The target is a PTS EIIA type-1 domain-containing protein from Actinomycetes: MTFTIYAPLSGTVEALSAVPDPVFSQEIIGPGFAIVPESEGAGATIDVADVGASTSDAGASADSLSIANAPISGTVHSLHPHAFAIKHRSGTGILVHLGIDTVNLKGEGFTVHASKGDAVKAGSPLITWDRSIARRAGLAVIVPVIALRPDVSMKLLVKPGTFVRAGVAIAECWEL

The starting binder is a nanobody: EVQLVESGGGLVQAGGSLRLSCVASGIDIEYYPMAWYRQPPGNERDWVATIFFGFTFYADSVKGRFTVSRDNAKNTLYLQMNSLEPEDTATYYCWDYYNKIWGQGTLVTVSS

The two are predicted to dock like this:
Amino acid sequence: MTFTIYAPLSGTVEALSAVPDPVFSQEIIGPGFAIVPESEGAGATIDVADVGASTSDAGASADSLSIANAPISGTVHSLHPHAFAIKHRSGTGILVHLGIDTVNLKGEGFTVHASKGDAVKAGSPLITWDRSIARRAGLAVIVPVIALRPDVSMKLLVKPGTFVRAGVAIAECWEL
Amino acid sequence: EVQLVESGGGLVQAGGSLRLSCVASGIDIEYYPMAWYRQPPGNERDWVATIFFGFTFYADSVKGRFTVSRDNAKNTLYLQMNSLEPEDTATYYCWDYYNKIWGQGTLVTVSS
């Protein structure tokens, strides 16, 4: 079964290899991509080492909030402040993970809008995320999006480095 | 700092069942991918099953007979093994993908 994955948030699409976490970057669980959220400081690239300079000094234009939406229609299979997985009717799960090591924030900066077991459509809002909390803690704010199934394939519909709006078709996924 | 301790292995007749446990400390297994591997006598370790965010995957040789699960309150990973065959004889290991840590293993012997 082939299905479309929609961008869960606005930002710049990157390959999983850009994620500073080998579980994601080595595709140990399944294929995927990553998104660098829109409005990450004063136009800076991802800077996981510089937690205070670019975002705190961005002045009136700093926008630290993202809404992470369901990337597919299905059932909310897992839901935590920092991550969720939606189960497609094919049985394939799609995980959206907000930042890296953000489980260590114990929910700070995250507001959850759904419950495990909910039926959702692609584009349904699931989590509002204040990225400034993660950045002040020195954590990467890049968002891996992966298939939780090693025997599937995923093809990006855009090239890495492309900016996308939330809700646009960004990838296709199918069983091998 | 991370430790994984397997238990529940033993001698069982073909067609029988066992449940293995892996108690983790130093990591909250709810948020990280965890796996079972097995090493038959004189052979390499073979992947058995993985769990991550409630999704489970199995090697073809165990699919339908084995079930991986976890109890987050006890920080414990389980492997329920049903319809055991002599070919399932091995030392079973719990694996932490994130920290790259093995447990000490628990021996399962399936006799015909």

The site spans the target's strands around His77, His80, Leu95 and Leu148, helical Val23 and Val103, and loops carrying Asp21, Ile29 and Asp101. Numbering is sequential along each chain, with no antibody scheme. All structures and binding outcomes here are computed, and none has been measured. Each variant substitutes binder residues in the working design, the best so far.

Problem: In CDR2, Phe52 touches the target's Ile29, Leu95 and Leu148, Gly54 makes a backbone hydrogen bond to His77, and Phe55 meets His77, Lys87, Gly93 and Leu148. How does Phe52→Leu + Gly54→Thr + Phe55→Val alter recognition?

Solution: Predicted recognition worsens sharply, and no reliable binding arrangement emerges. Smaller side chains may underfill the site, though the three effects cannot be separated.

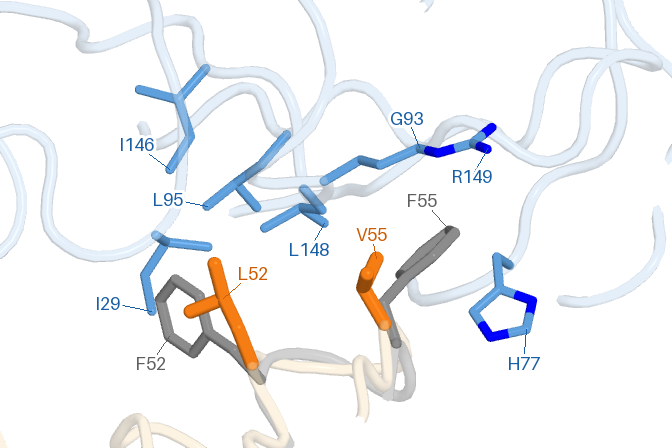
Phe52→Leu and Phe55→Val, overlaid on the earlier pose near target Ile29, His77 and Leu148, with old side chains gray, new ones orange and target residues blue. These views use one predicted model apiece and draw its polar contacts as dashes; only those that persist from model to model count as bonds in the text.

Problem: Beside Phe55, Phe57 rests against the target's Ile29, Leu148, Arg149 and Pro150, while CDR3's Tyr97 touches target Ile28. Is binding lower or higher after Phe55→Gln + Phe57→Leu + Tyr97→Lys?

Solution: Much lower, by prediction, with the binder's placement uncertain. Trading three rings for smaller or more polar groups probably sacrifices nonpolar contact.

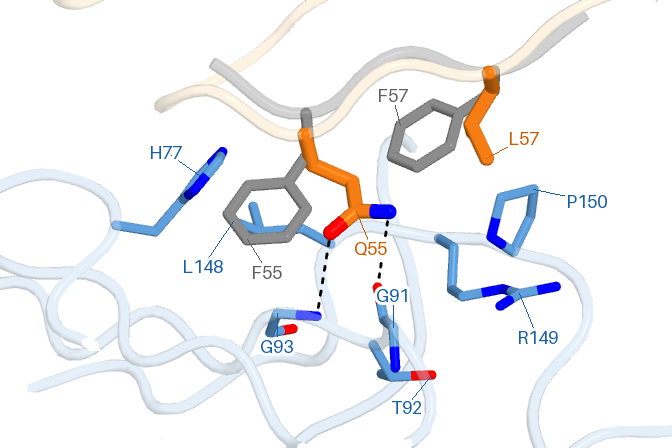
Phe55→Gln and Phe57→Leu near target His77, Leu148, Arg149 and Pro150.

Problem: Gly54 bonds to target His77 through its backbone. Would the Gly54→Asp variant bind less well than the working design?

Solution: Yes, it is predicted to bind far less well. Asp54 keeps that bond and adds a hydrogen bond to target Ser78 and a salt bridge to Lys116, so the contacts do not explain the loss. Perhaps the loop needs a backbone shape that glycine adopts most easily.

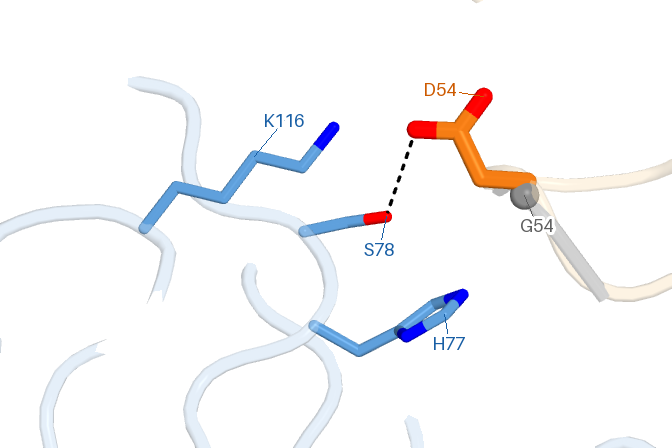
Gly54→Asp beside target His77, Ser78 and Lys116.

Problem: CDR2's Phe53 forms a backbone hydrogen bond to target Ser78 and lies against His80, Ala83 and Leu95. Would Phe53→Asp be expected to raise or lower binding?

Solution: Lower it greatly, and the modelled binder finds no dependable position. Burying a charge against alanine and leucine is probably costly.

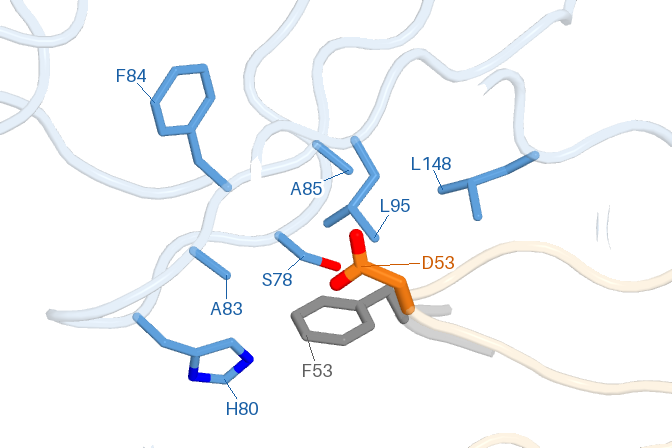
Phe53→Asp, overlaid on the earlier pose, near target Ser78, His80, Ala83 and Leu95.

Problem: CDR1's Tyr31 contacts the target's His80, His82 and Val103, Gly54 bonds to His77, and Phe57 reaches Pro150. Would Tyr31→Leu + Gly54→Asn + Phe57→Gly make a stronger or weaker binder?

Solution: Far weaker, in the prediction, with no trustworthy arrangement. Losing the glycine may again matter, but two rings disappear with it.

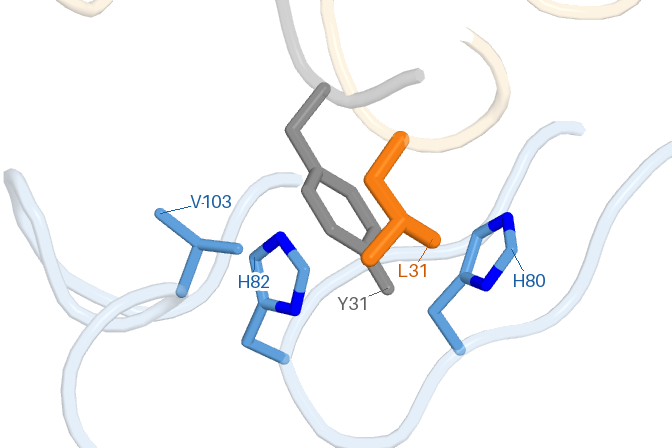
Tyr31→Leu near target His80, His82 and Val103.

Problem: Tyr31 sits by target His80, while Phe52 and Phe55 share target Leu148. How does Tyr31→Lys + Phe52→Val + Phe55→Asn alter recognition?

Solution: Computed recognition is much worse, and the docking is unresolved. These replacements plausibly cover the target's nonpolar surface poorly.

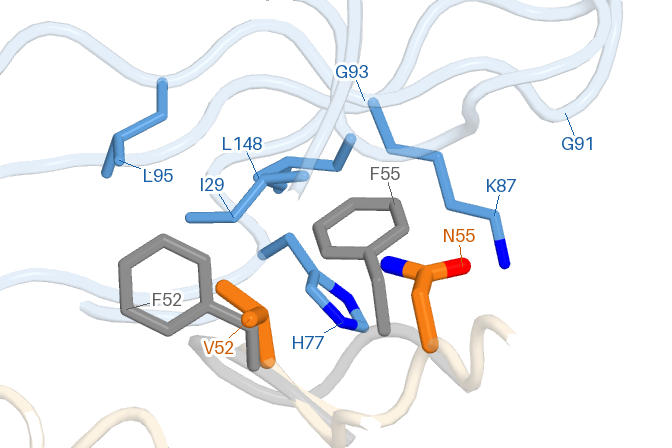
Phe52→Val and Phe55→Asn near target Ile29, His77, Leu95 and Leu148.

Problem: Tyr31 meets the target's His80, His82 and Val103, Tyr32 grazes Val103, and Tyr97 touches Ile28. Is binding lower or higher after Tyr31→Val + Tyr32→Ile + Tyr97→Lys?

Solution: Predicted binding is far lower. Val31 keeps the same partners, but Ile32 makes no lasting contact and Lys97 only brushes target Val23 and Ile28. The tyrosines probably offer broader contact surfaces.

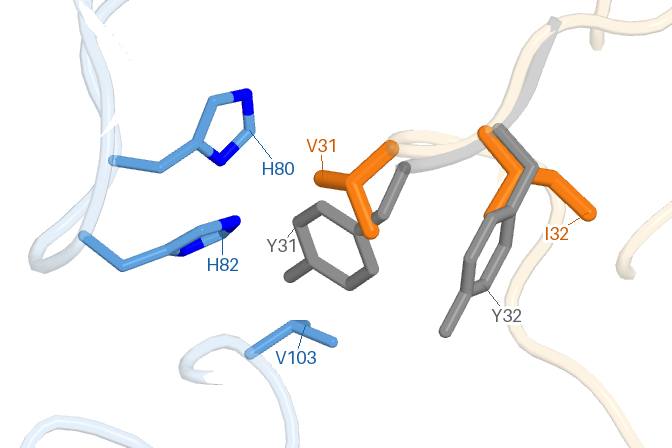
Tyr31→Val and Tyr32→Ile near target His80, His82 and Val103.

Problem: Glu30 leans on target His80, Pro33 on Val23 and Ile29, and Tyr97 on Ile28, while Gly54 bonds to His77. Would Glu30→Arg + Pro33→Gln + Gly54→Arg + Tyr97→Asp bind less well?

Solution: Yes, far less well by prediction, and no credible complex forms. Polar groups facing nonpolar residues could be responsible, as could the missing glycine.

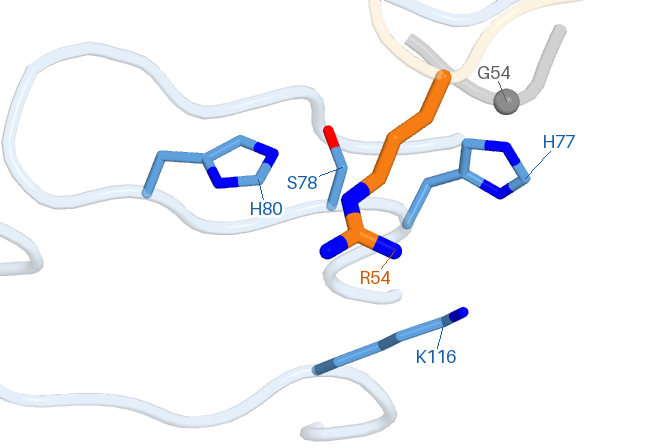
Gly54→Arg near target His77, Ser78, His80 and Lys116.

Problem: Glu30's partner is target His80. Relative to the working design, would Glu30→Ser raise or lower binding?

Solution: Lower it, the prediction says, though less severely than the earlier variants. Ser30 has no steady partner, presumably because it is too short to reach the histidine.

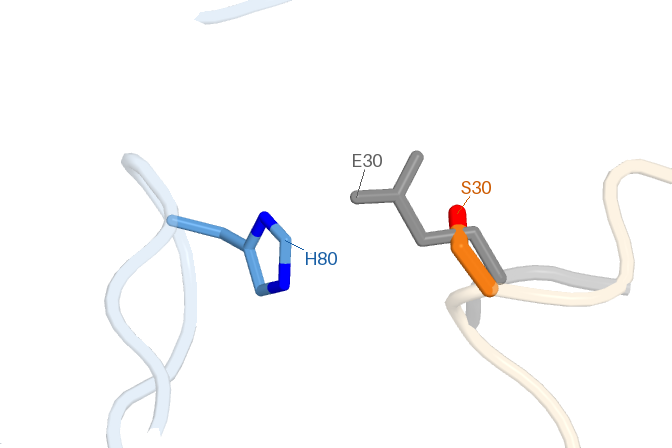
Glu30→Ser beside target His80.

Problem: Phe55 lies against the target's His77, Lys87, Gly93 and Leu148. Would Phe55→Leu give a stronger or weaker binder?

Solution: Stronger, as modelled, and this becomes the working design. Leu55 keeps the same partners, suggesting that a sizeable nonpolar side chain suffices without a ring. Elsewhere, Phe52 gains target Phe24, Pro33 loses Val23, and Tyr98 switches its hydrogen bond from Asp101 to Asp21, so a subtle repositioning may contribute.

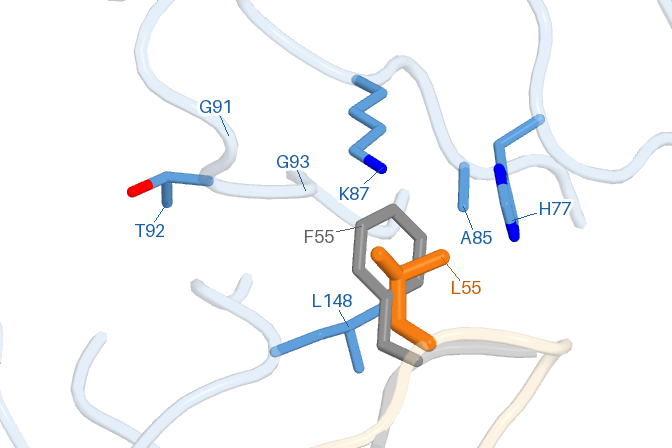
Phe55→Leu among target His77, Lys87, Gly93 and Leu148.

Problem: Pro33, Phe52 and Phe57 all touch target Ile29, while Tyr98 bonds to Asp21 and meets Val23. How does Pro33→Phe + Phe52→Tyr + Phe57→Val + Tyr98→Leu alter recognition?

Solution: Predicted recognition deteriorates badly, leaving the binder's position unclear. A bulky ring at 33 might crowd the interface, and leucine cannot make Tyr98's hydrogen bond, but neither effect is isolated.

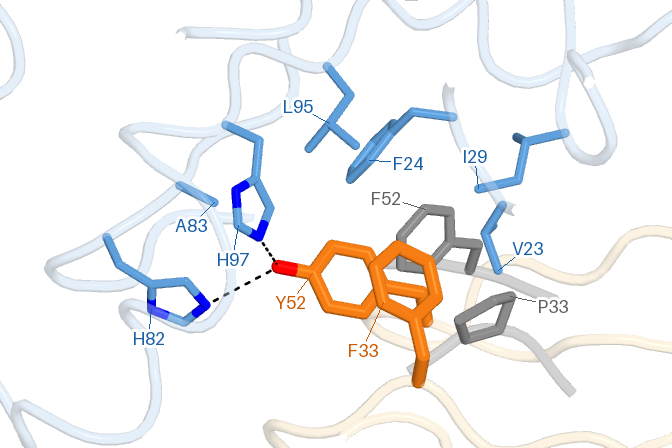
Pro33→Phe and Phe52→Tyr near target Val23, Phe24, Ile29 and Leu95.

Problem: Phe53 now touches the target's His80, Ala83, Leu95 and His97, Leu55 sits between His77 and Leu148, and Phe57 stretches from Ile29 to Pro150. Is binding lower or higher after Phe53→Met + Leu55→Phe + Phe57→Thr?

Solution: Higher, by prediction, and all three carry forward. Met53 keeps the backbone bond to target Ser78 and gives up His97 while reaching Phe84 and Ala85. Phe55 also meets Ala85, and Thr57 retains only Arg149 and Pro150. Flexible methionine may fit the strand surface better, although the gain belongs to the combination.

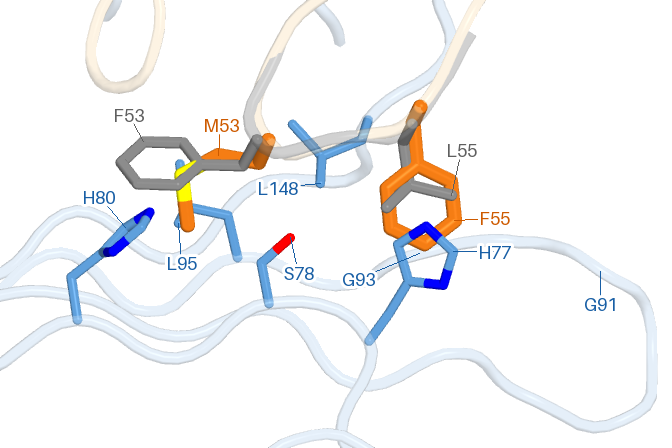
Phe53→Met and Leu55→Phe near target His77, Ser78, His80, Leu95 and Leu148.

Problem: The restored Phe55 contacts the target's His77, Ala85, Lys87, Gly93 and Leu148. Would the Phe55→Thr variant bind less well?

Solution: Yes, the predicted drop is large. Thr55 holds only target Leu148, and Met53 loses Phe84 and Ala85. Threonine seems too short and polar for a space that leucine or phenylalanine can fill.

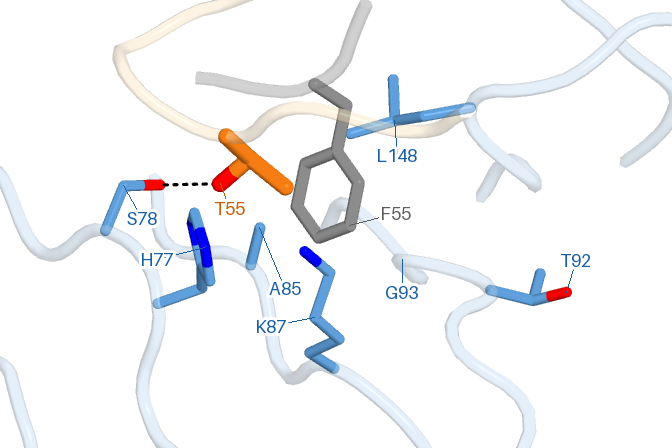
Phe55→Thr near target His77, Ala85, Lys87 and Leu148.

Problem: The binder's Ile29 and Asn99 have no steady partners. Phe52 touches the target's Ile29, Leu95 and Leu148, and Tyr98 meets Asp21 and Val23. Would Ile29→Val + Phe52→Tyr + Tyr98→Lys + Asn99→His be expected to raise or lower binding?

Solution: Raise it, by prediction, making this the working design. Lys98 forms salt bridges with target Asp21 and Asp101, Tyr52 keeps its predecessor's partners, and Val29 and His99 stay out of contact. Tyr32 and Pro33 also settle against target Val103 and Val23, respectively. Charge pairing is a plausible cause, though untested alone.

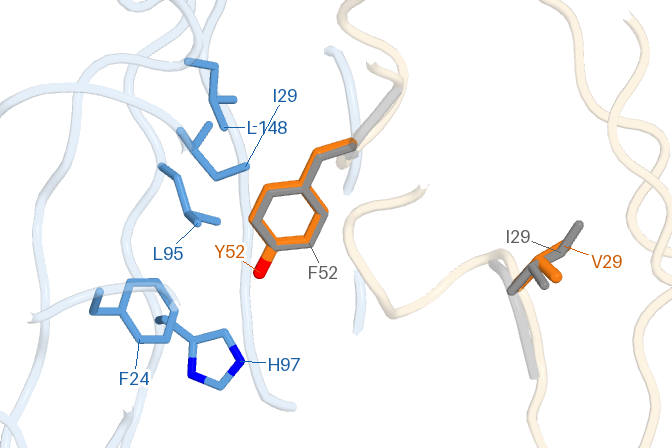
Binder Phe52→Tyr and Ile29→Val, with target Phe24, Ile29, Leu95 and Leu148.

Problem: Met34 has no steady partner, Met53 lies along the target's strands, Tyr97 touches Ile28, and Lys98 bridges Asp21 and Asp101. Would Met34→Leu + Met53→Phe + Tyr97→Phe + Lys98→Gly make a stronger or weaker binder?

Solution: Weaker, as computed. Gly98 merely skims target Val23, and Phe53 loses Phe84 and Ala85 while regaining His97. Phe97 keeps Ile28, Leu34 stays out of contact, and Glu30 gains a hydrogen bond to His80. The lost salt bridges and methionine contacts are the likeliest costs.

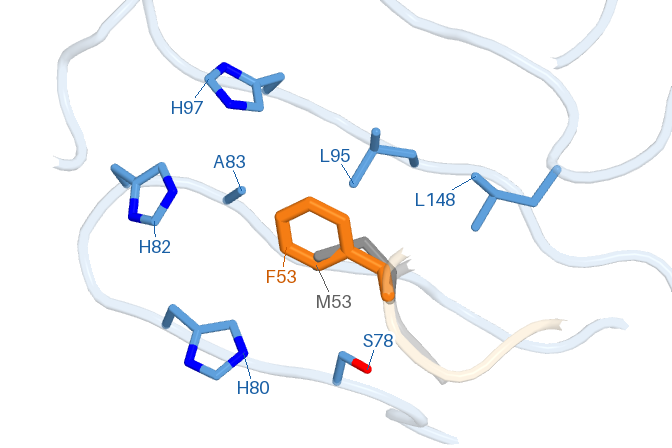
Met53→Phe near target Ser78, His80, Ala83, Leu95 and His97.

The best design carries Ile29→Val + Phe52→Tyr + Phe53→Met + Phe57→Thr + Tyr98→Lys + Asn99→His, and is predicted to bind far better than the start, with a confidently modelled interface: EVQLVESGGGLVQAGGSLRLSCVASGIDVEYYPMAWYRQPPGNERDWVATIYMGFTTYADSVKGRFTVSRDNAKNTLYLQMNSLEPEDTATYYCWDYKHKIWGQGTLVTVSS

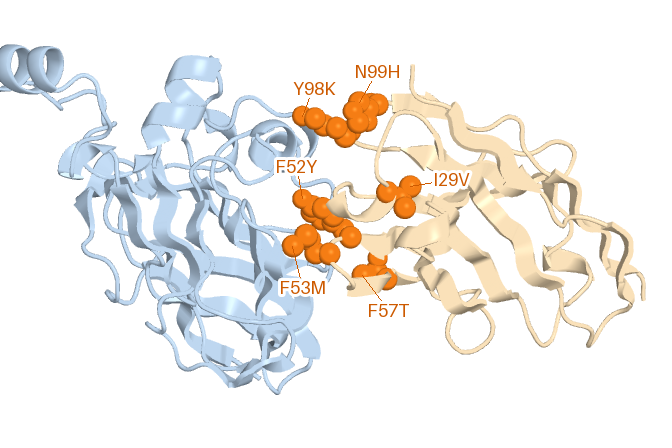
The final complex, with the target pale blue, the binder pale orange and side chains that differ from the start as orange spheres.

The predictions favor a largely nonpolar CDR2: an aromatic at 52 against target Ile29, Leu95 and Leu148, methionine at 53 along the strands, and phenylalanine or leucine at 55. Glycine is preferred at 54, while 57 can shrink to threonine, at least alongside Met53 and Phe55.

Around this core, the best design keeps Glu30 and Tyr31 by target His80, Tyr32 by Val103, Pro33 by Val23 and an aromatic at 97 by Ile28, and places Lys98 between Asp21 and Asp101. Support for these is firmest at 30, since the others change only in groups. The predictions argue against aspartate at 53 or 54, short polar residues at 30 or 55, and stripping several contacting rings at once.